# A nanobody against the helical face of FliT

The target is the flagellar protein FliT from Idiomarina baltica: MKEALKQLQTLTQHFEQTVAAEDYAAAELALLQLEKHFTQLPDGWQNDDAIKTELLRVQETLTTYRQALQQAKDTAKDDISRLGKSKKGVKAYTK

The starting nanobody is: QVQLVESGGGLVQAGGSLRLSCAASGRTLSNYAMGWFRQAPGKEREFVAVVSDSGDSTDYAHSVKGRFTISRDNAKNTVYLQMNSLKPEDTAVYYCAVMLDLGSIPLPLYWGQGTQVTVSS

A model of the two together, with the target as the first chain:
Amino acid sequence: MKEALKQLQTLTQHFEQTVAAEDYAAAELALLQLEKHFTQLPDGWQNDDAIKTELLRVQETLTTYRQALQQAKDTAKDDISRLGKSKKGVKAYTK
Amino acid sequence: QVQLVESGGGLVQAGGSLRLSCAASGRTLSNYAMGWFRQAPGKEREFVAVVSDSGDSTDYAHSVKGRFTISRDNAKNTVYLQMNSLKPEDTAVYYCAVMLDLGSIPLPLYWGQGTQVTVSS
């Protein structure tokens, strides 16, 4: 659990730095690394407050990233279209 | 830490309506998608509805589409579930959840304690 948290903290800080730098190519890669690490979290992570607190930071940064990307690229259609992916994913993990 | 407190549950006759509320403290919900889930006795917890962080996008389990409406008021840090045309099959403990929308798989991250909804025939 502590190793997973340490790696999560490192990946989160990196993602935050790429978003702050407006390096959107790097930010996309950093987000993919976070997604991969999230799927590899050890069982019982849902009961770990430190991991969950860090995941909230990831989500806050992701919201910032999506807003900045939309403003920079005039790609307003992307935000609404993503609801379809949430539908499939939500059903997959509600067991 | 975020704390979620559901309210508005109770006993209602089939065909009736209830409005559930989920109030949050400890964090502002405006950065997160929010969901409602339910668990009937002897069954696994199942997805009911989700609303995006802005409130512009929603999605529902097939069994509740057209009957339930999720909404949010970010100024009040609160999420709602309007439940109409209730059926006995809707009887369950209803839970509010903060959703992690990382990649293509949104996952519940924090749960409330739940509120009981009982629909009698």

The site is a mainly helical surface of FliT, with a hydrophobic patch (Phe38, Trp45, Leu55, Leu56) and a polar stretch (Gln59, Glu60, Thr63, Arg66). The nanobody's CDR3 covers the patch and reaches FliT Tyr93, while CDR1 sits around FliT Leu56 and Glu60. Numbering is sequential along each chain and follows no antibody scheme.

All structures and outcomes here come from computation, not from measurements of affinity. Each step mutates the incumbent, the best design so far, and is judged against it.

## CDR3 and the neighbouring CDR1

Step 1 puts aspartate in place of Ser104 and leucine in place of Pro108, both in CDR3. The serine has no stable contact, while the proline rests against target Tyr93. The predicted effect is strongly negative. The variant cannot be placed reliably on FliT, so there are no new contacts to read. Losing the proline may loosen the loop, but the added charge could also be responsible.

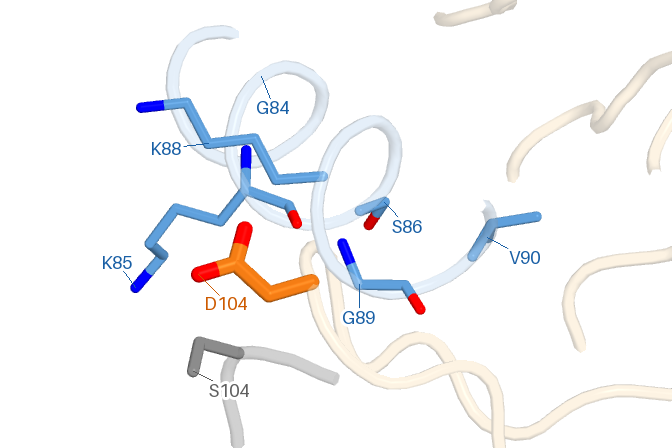
Aspartate in place of Ser104, overlaid on the earlier pose near target Lys85, Ser86 and Lys88, with the old side chain gray, the new one orange and target residues blue. Only one of the repeated predictions is pictured each time, with dashes for its possible hydrogen bonds; the text counts only contacts that most of the models share.

Step 2 tries tyrosine in place of Leu100, a CDR3 residue lying against target Phe38 and Leu55. The modelled interface deteriorates sharply, and no trustworthy binding mode emerges. The space is probably too tight for a large ring with a polar tip.

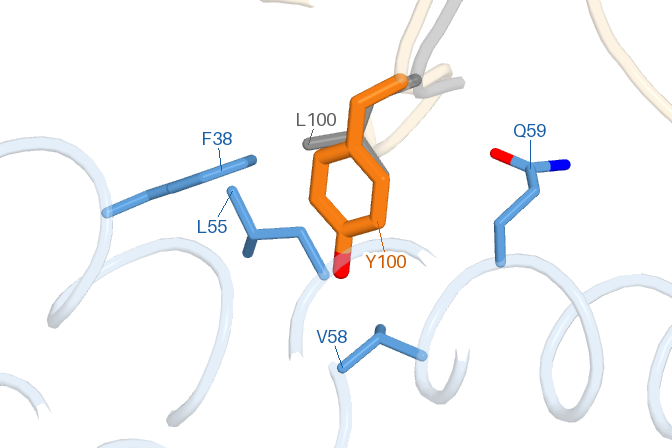
Tyrosine in place of Leu100, with target Phe38, Leu55, Val58 and Gln59.

Step 3 combines glutamine in place of the unengaged Ser104 with aspartate in place of Tyr110, which touches target Lys52 and Leu56 from the end of CDR3. The pair is predicted to be neutral and is not kept. Neither new residue holds a contact, and binder Arg27 slips off target Leu56. The ring at 110 therefore looks dispensable.

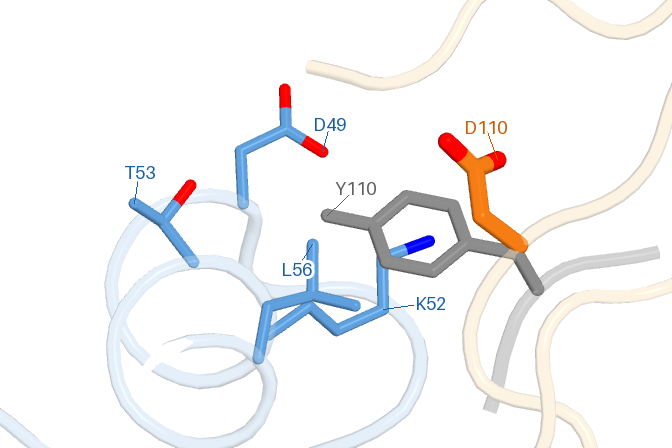
Aspartate in place of Tyr110, near target Asp49, Lys52, Thr53 and Leu56.

Step 4 brings phenylalanine in place of Tyr32 in CDR1 and arginine in place of Ser57 in CDR2. The tyrosine lies across target Leu56, Gln59 and Glu60 and hydrogen-bonds to the glutamate; the serine has no partner. The computed result is essentially unchanged, so the incumbent stays. Although the pose shifts, phenylalanine covers the same residues without the hydrogen bond, and the arginine remains free. The ring at 32 seems to matter more than its hydroxyl.

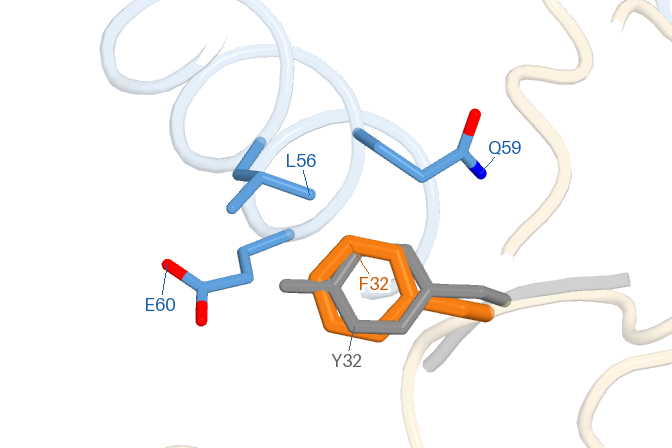
Phenylalanine in place of Tyr32, beside target Leu56, Gln59 and Glu60.

Step 5 sets asparagine in place of Asp101, a CDR3 residue with backbone hydrogen bonds to target Gln59 and Arg66 and a salt bridge to that arginine. This is predicted neither to strengthen nor to weaken binding, and it is dropped. Asparagine keeps only the bond to Gln59, while binder Leu102 picks up target Val58. Either the salt bridge is worth little or the new packing offsets its loss.

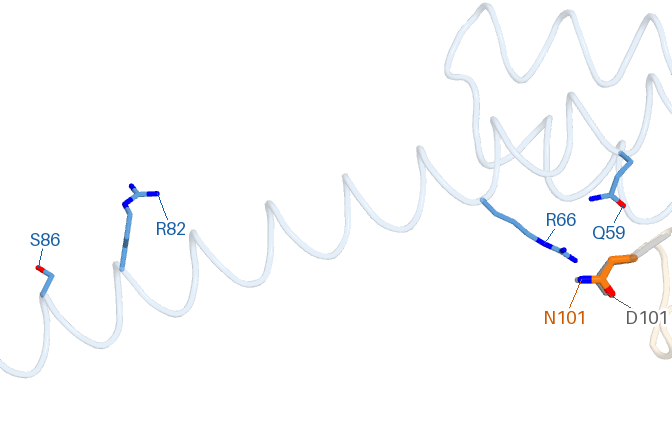
Asparagine in place of Asp101, with target Gln59 and Arg66.

Step 6 has valine in place of Leu100, shortening the side chain that meets target Phe38 and Leu55. The predicted effect is negligible, and leucine stays. In a shifted pose, valine reaches only Leu55. Binder Asn31 gains a backbone hydrogen bond to target Gln59, and binder Leu102 trades target Glu35 for Val58. Position 100 apparently accommodates a smaller aliphatic group much more easily than tyrosine.

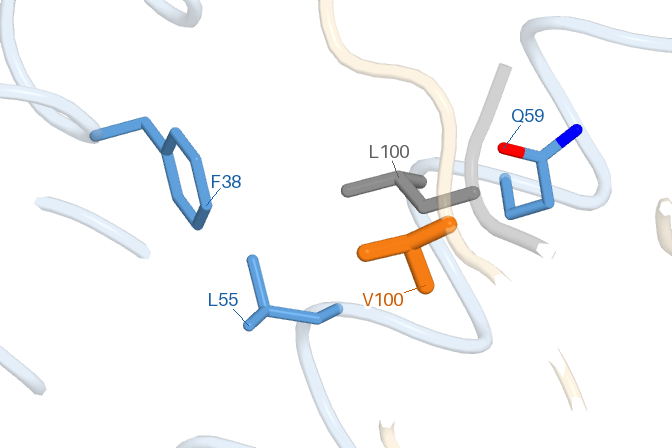
Valine in place of Leu100, with target Phe38, Leu55 and Gln59.

Step 7 puts glycine in place of Ser104, which has no lasting hold on FliT. The mutation is computed to be neutral and is set aside. Glycine makes no contact either, but the pose moves: binder Asp53 hydrogen-bonds to target Thr63, and binder Leu102 meets target Val58. Extra contacts need not mean a better prediction.

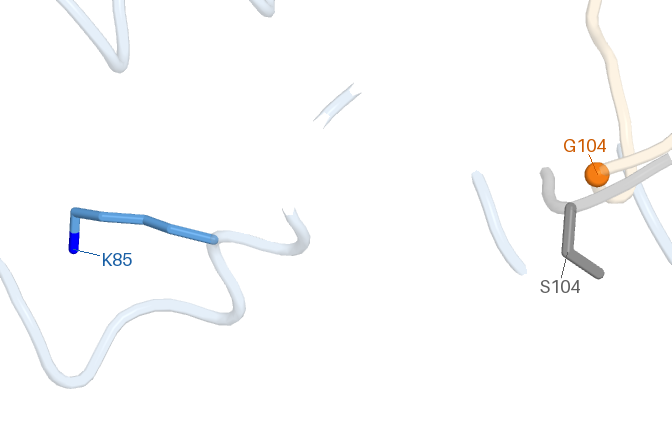
Glycine in place of Ser104, near target Lys85.

Step 8 introduces glutamate in place of Arg27, the CDR1 residue that leans on target Leu56 and forms a salt bridge with Glu60. This is predicted to weaken binding greatly, and the model finds no dependable pose. Repulsion between the new carboxylate and target Glu60 is a likely cause.

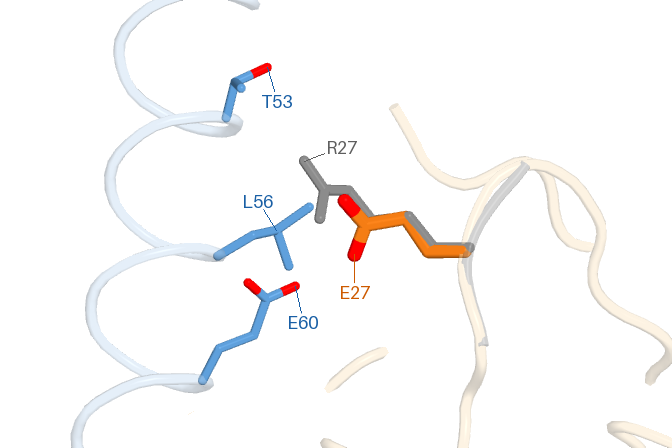
Glutamate in place of Arg27, superposed on the earlier pose beside target Thr53, Leu56 and Glu60.

## The hydrophobic patch and the periphery

Step 9, still on the starting design, places tyrosine in place of Leu107. This CDR3 leucine contacts target Phe38 and Tyr93, with a backbone hydrogen bond to the latter. The modelled interface improves, and the variant becomes the incumbent. Tyr107 gives up target Tyr93 and lies against both Phe38 and Trp45, while binder Leu102 gains target Val58. A broad ring plausibly spans the two aromatic residues better than leucine can.

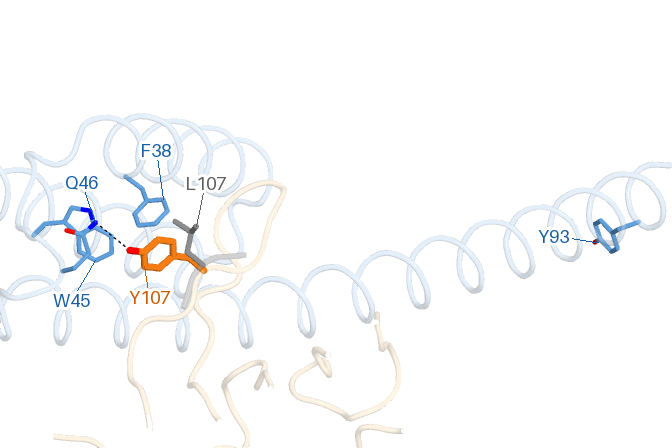
Tyrosine in place of Leu107, among target Phe38, Trp45, Gln46 and Tyr93.

Step 10 tests glycine in place of Asp56, a CDR2 residue away from the target. The prediction hardly moves, and aspartate is retained. Glycine is also out of contact, which probably explains the indifference.

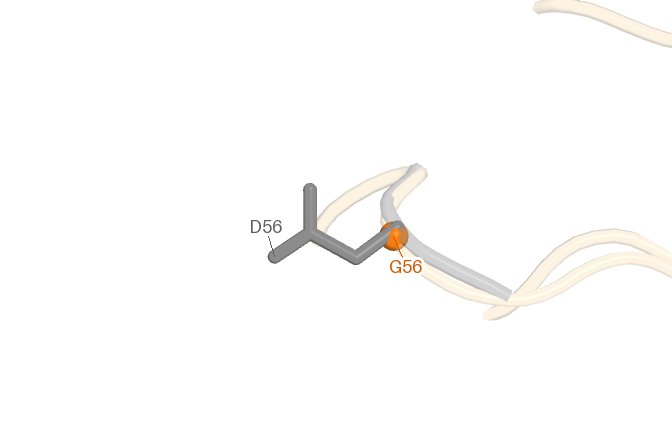
Glycine in place of Asp56, with the old binder overlaid on the new pose and no target residue near enough to draw.

Step 11 puts arginine in place of Tyr107, the ring now on target Phe38 and Trp45. The mutation is computed to be unfavorable, so tyrosine stays. Arginine keeps Phe38 but loses Trp45; binder Leu102 leaves target Val58, and binder Asn31 adds packing against target Thr63. A flexible, charged side chain seems a poorer match for this aromatic surface.

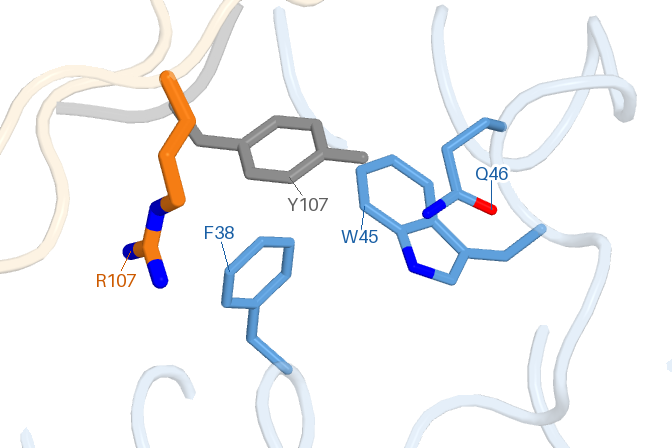
Arginine in place of Tyr107, with target Phe38, Trp45 and Gln46.

Step 12 pairs histidine in place of Tyr32 with valine in place of Leu109. The tyrosine covers target Leu56, Gln59 and Glu60. The CDR3 leucine nestles among target Trp45, Lys52, Leu55 and Leu56, with a backbone hydrogen bond to the lysine. Together the mutations are predicted to be highly deleterious, leaving no credible pose. Both shrink side chains around target Leu56, which may leave it poorly covered, but their shares of the damage cannot be separated.

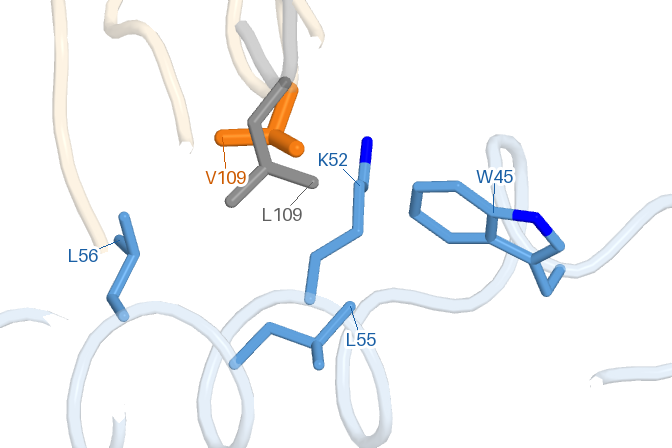
Valine in place of Leu109, among target Trp45, Lys52, Leu55 and Leu56.

## Around target Thr63

Step 13 brings tyrosine in place of Asn31, a CDR1 residue that touches target Glu60 and makes a backbone hydrogen bond to Thr63. The predicted effect is positive, and Tyr31 joins Tyr107 in the incumbent. It preserves both interactions and also packs against Thr63. The pose shifts, costing binder Asp101 its backbone bond to target Arg66. The gain probably comes from the ring covering more of the helix.

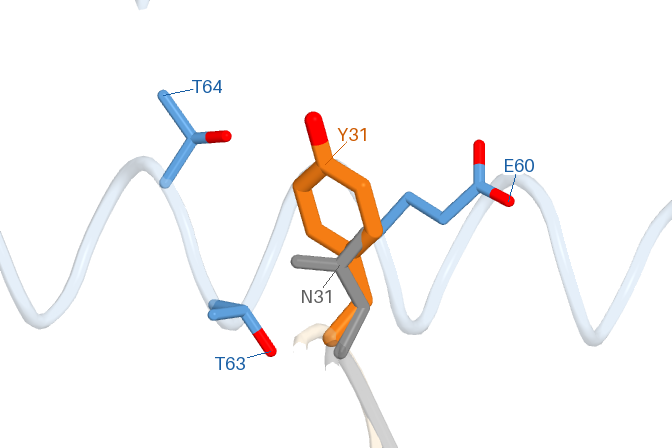
Tyrosine in place of Asn31, beside target Glu60, Thr63 and Thr64.

Step 14 alters CDR2, with proline in place of Val50 and tyrosine in place of Asp53. The valine has no target partner, and in this incumbent the aspartate hydrogen-bonds to target Thr63. The pair is predicted to strengthen binding, and both are carried forward. Tyr53 stretches over target Thr63, Arg66 and Gln67, while Pro50 stays out of contact. As the pose adjusts, binder Asp101 regains its backbone bond to target Arg66, and binder Leu102 loses target Glu35 and Val58. The carbon-rich parts of polar side chains can seat a ring well, which may explain the gain, though the proline could contribute by reshaping the loop.

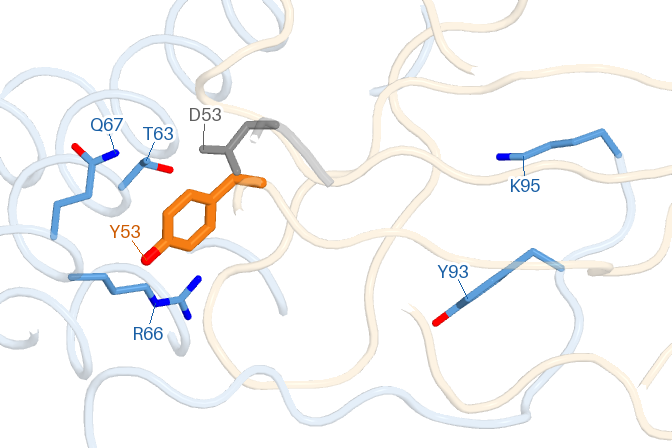
Tyrosine in place of Asp53, with target Thr63, Arg66 and Gln67.

## The middle of CDR3 and the edge of CDR1

Step 15 combines lysine in place of Leu102, which now touches only target Phe38, with tyrosine in place of the unpartnered Ser104. The result is computed to be very unfavorable. The pose moves, lysine finds no stable contact, and Tyr104 settles against target Leu31, Glu35 and Leu62. Binder Leu100 loses target Phe38. At target Arg66, binder Tyr53 lets go and Asp101 exchanges its backbone bond for packing. A charge beside the hydrophobic patch is a plausible culprit, although the new ring may also displace the loop.

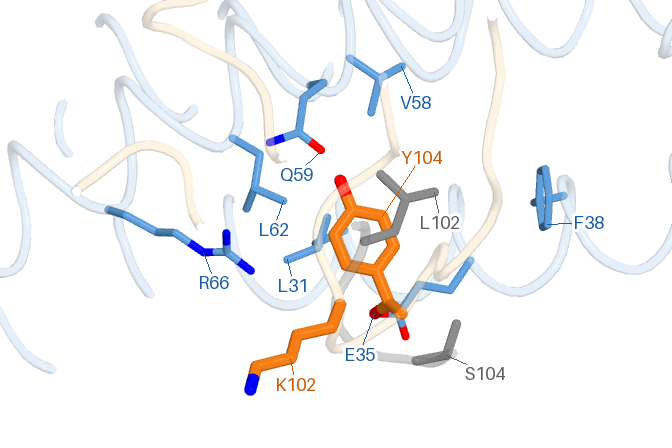
Lysine in place of Leu102 and tyrosine in place of Ser104, near target Leu31, Glu35, Phe38 and Leu62.

Step 16 again has tyrosine in place of the free Ser104, now with aspartate in place of Tyr107, the partner of target Phe38 and Trp45. The modelled interface deteriorates, and the incumbent stands. This time Tyr104 holds no contact, and Asp107 only grazes Phe38. As with arginine at 107, the loss of aromatic packing is the likely reason, though the aspartate is not tested alone.

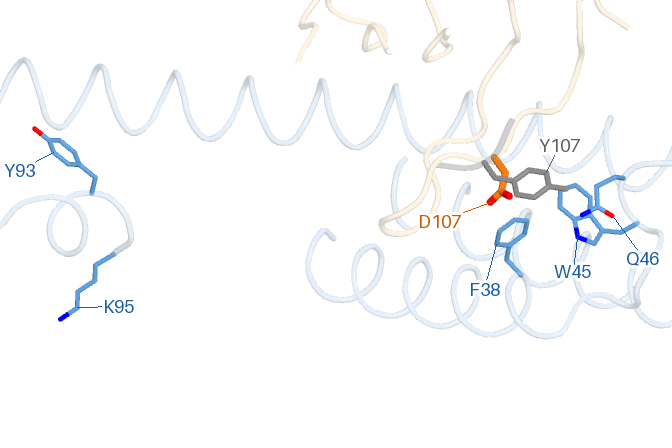
Aspartate in place of Tyr107, with target Phe38, Trp45 and Gln46.

Step 17 puts isoleucine in place of Arg27 and arginine in place of Pro106. Arg27 still touches target Leu56 and pairs with Glu60, whereas the CDR3 proline has by now lost its starting contacts. The combination is predicted to be beneficial and becomes the incumbent. Ile27 keeps Leu56 without the salt bridge, and Arg106 has no regular partner. Binder Tyr32 gains a hydrogen bond to the backbone of target Leu56, and binder Leu102 moves from target Phe38 to Val58 and Gln59. The contacts do not reveal which mutation helps. They do suggest that glutamate at 27 suffers from its negative charge more than from the missing salt bridge.

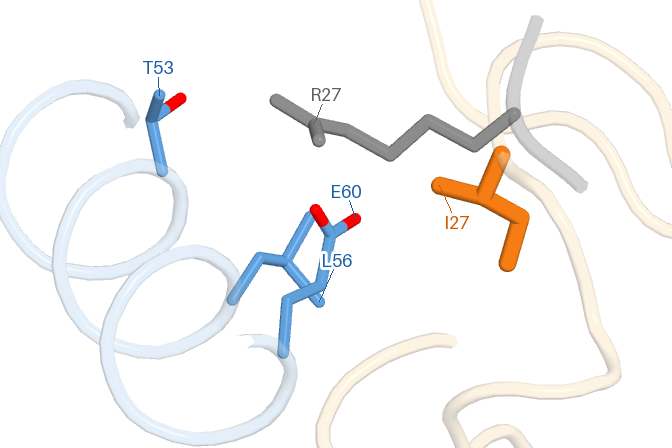
Isoleucine in place of Arg27, beside target Thr53, Leu56 and Glu60.

## The whole interface

The best design is the one from step 17, and its predicted interface is confident and far better than the starting one. It carries Ile27, Tyr31, Pro50, Tyr53, Arg106 and Tyr107.

Its sequence is: QVQLVESGGGLVQAGGSLRLSCAASGITLSYYAMGWFRQAPGKEREFVAPVSYSGDSTDYAHSVKGRFTISRDNAKNTVYLQMNSLKPEDTAVYYCAVMLDLGSIRYPLYWGQGTQVTVSS

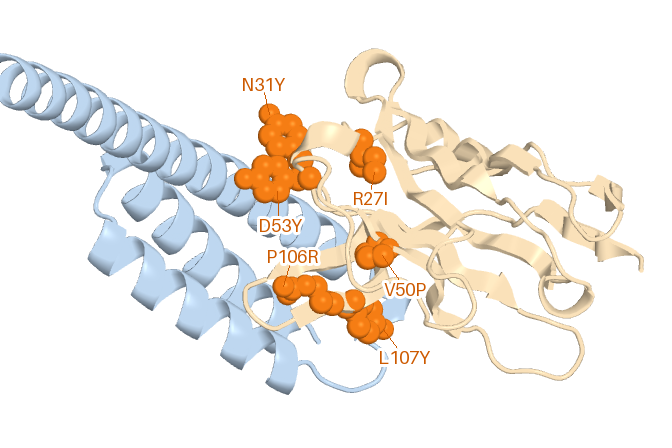
The final complex, with FliT pale blue, the nanobody pale orange and the side chains that differ from the start as orange spheres.

The predictions favor a binder that covers FliT's hydrophobic patch with well-fitted nonpolar groups. That means an aromatic ring at binder position 107 for target Phe38 and Trp45, and a modest aliphatic residue at 100 for target Leu55. Leucines at binder positions 102 and 109 are worth keeping, although the evidence for each comes from paired mutations.

Along the polar stretch, from target Gln59 to Gln67, the predictions also favor rings: tyrosine at binder position 31, tyrosine or phenylalanine at 32, and tyrosine at 53, tested only alongside Pro50. Position 27 can meet target Leu56 with isoleucine or arginine. In the final model, binder Ser104 hydrogen-bonds to target Glu35 and binder Ile105 rests on target Glu35 and Phe38, but no step isolates these contacts. The binder's starting salt bridges and its Tyr110 ring appear replaceable.

The predictions disfavor tyrosine's bulk at binder position 100, negative charge at 27, and charged side chains facing the hydrophobic patch at 107 and possibly 102.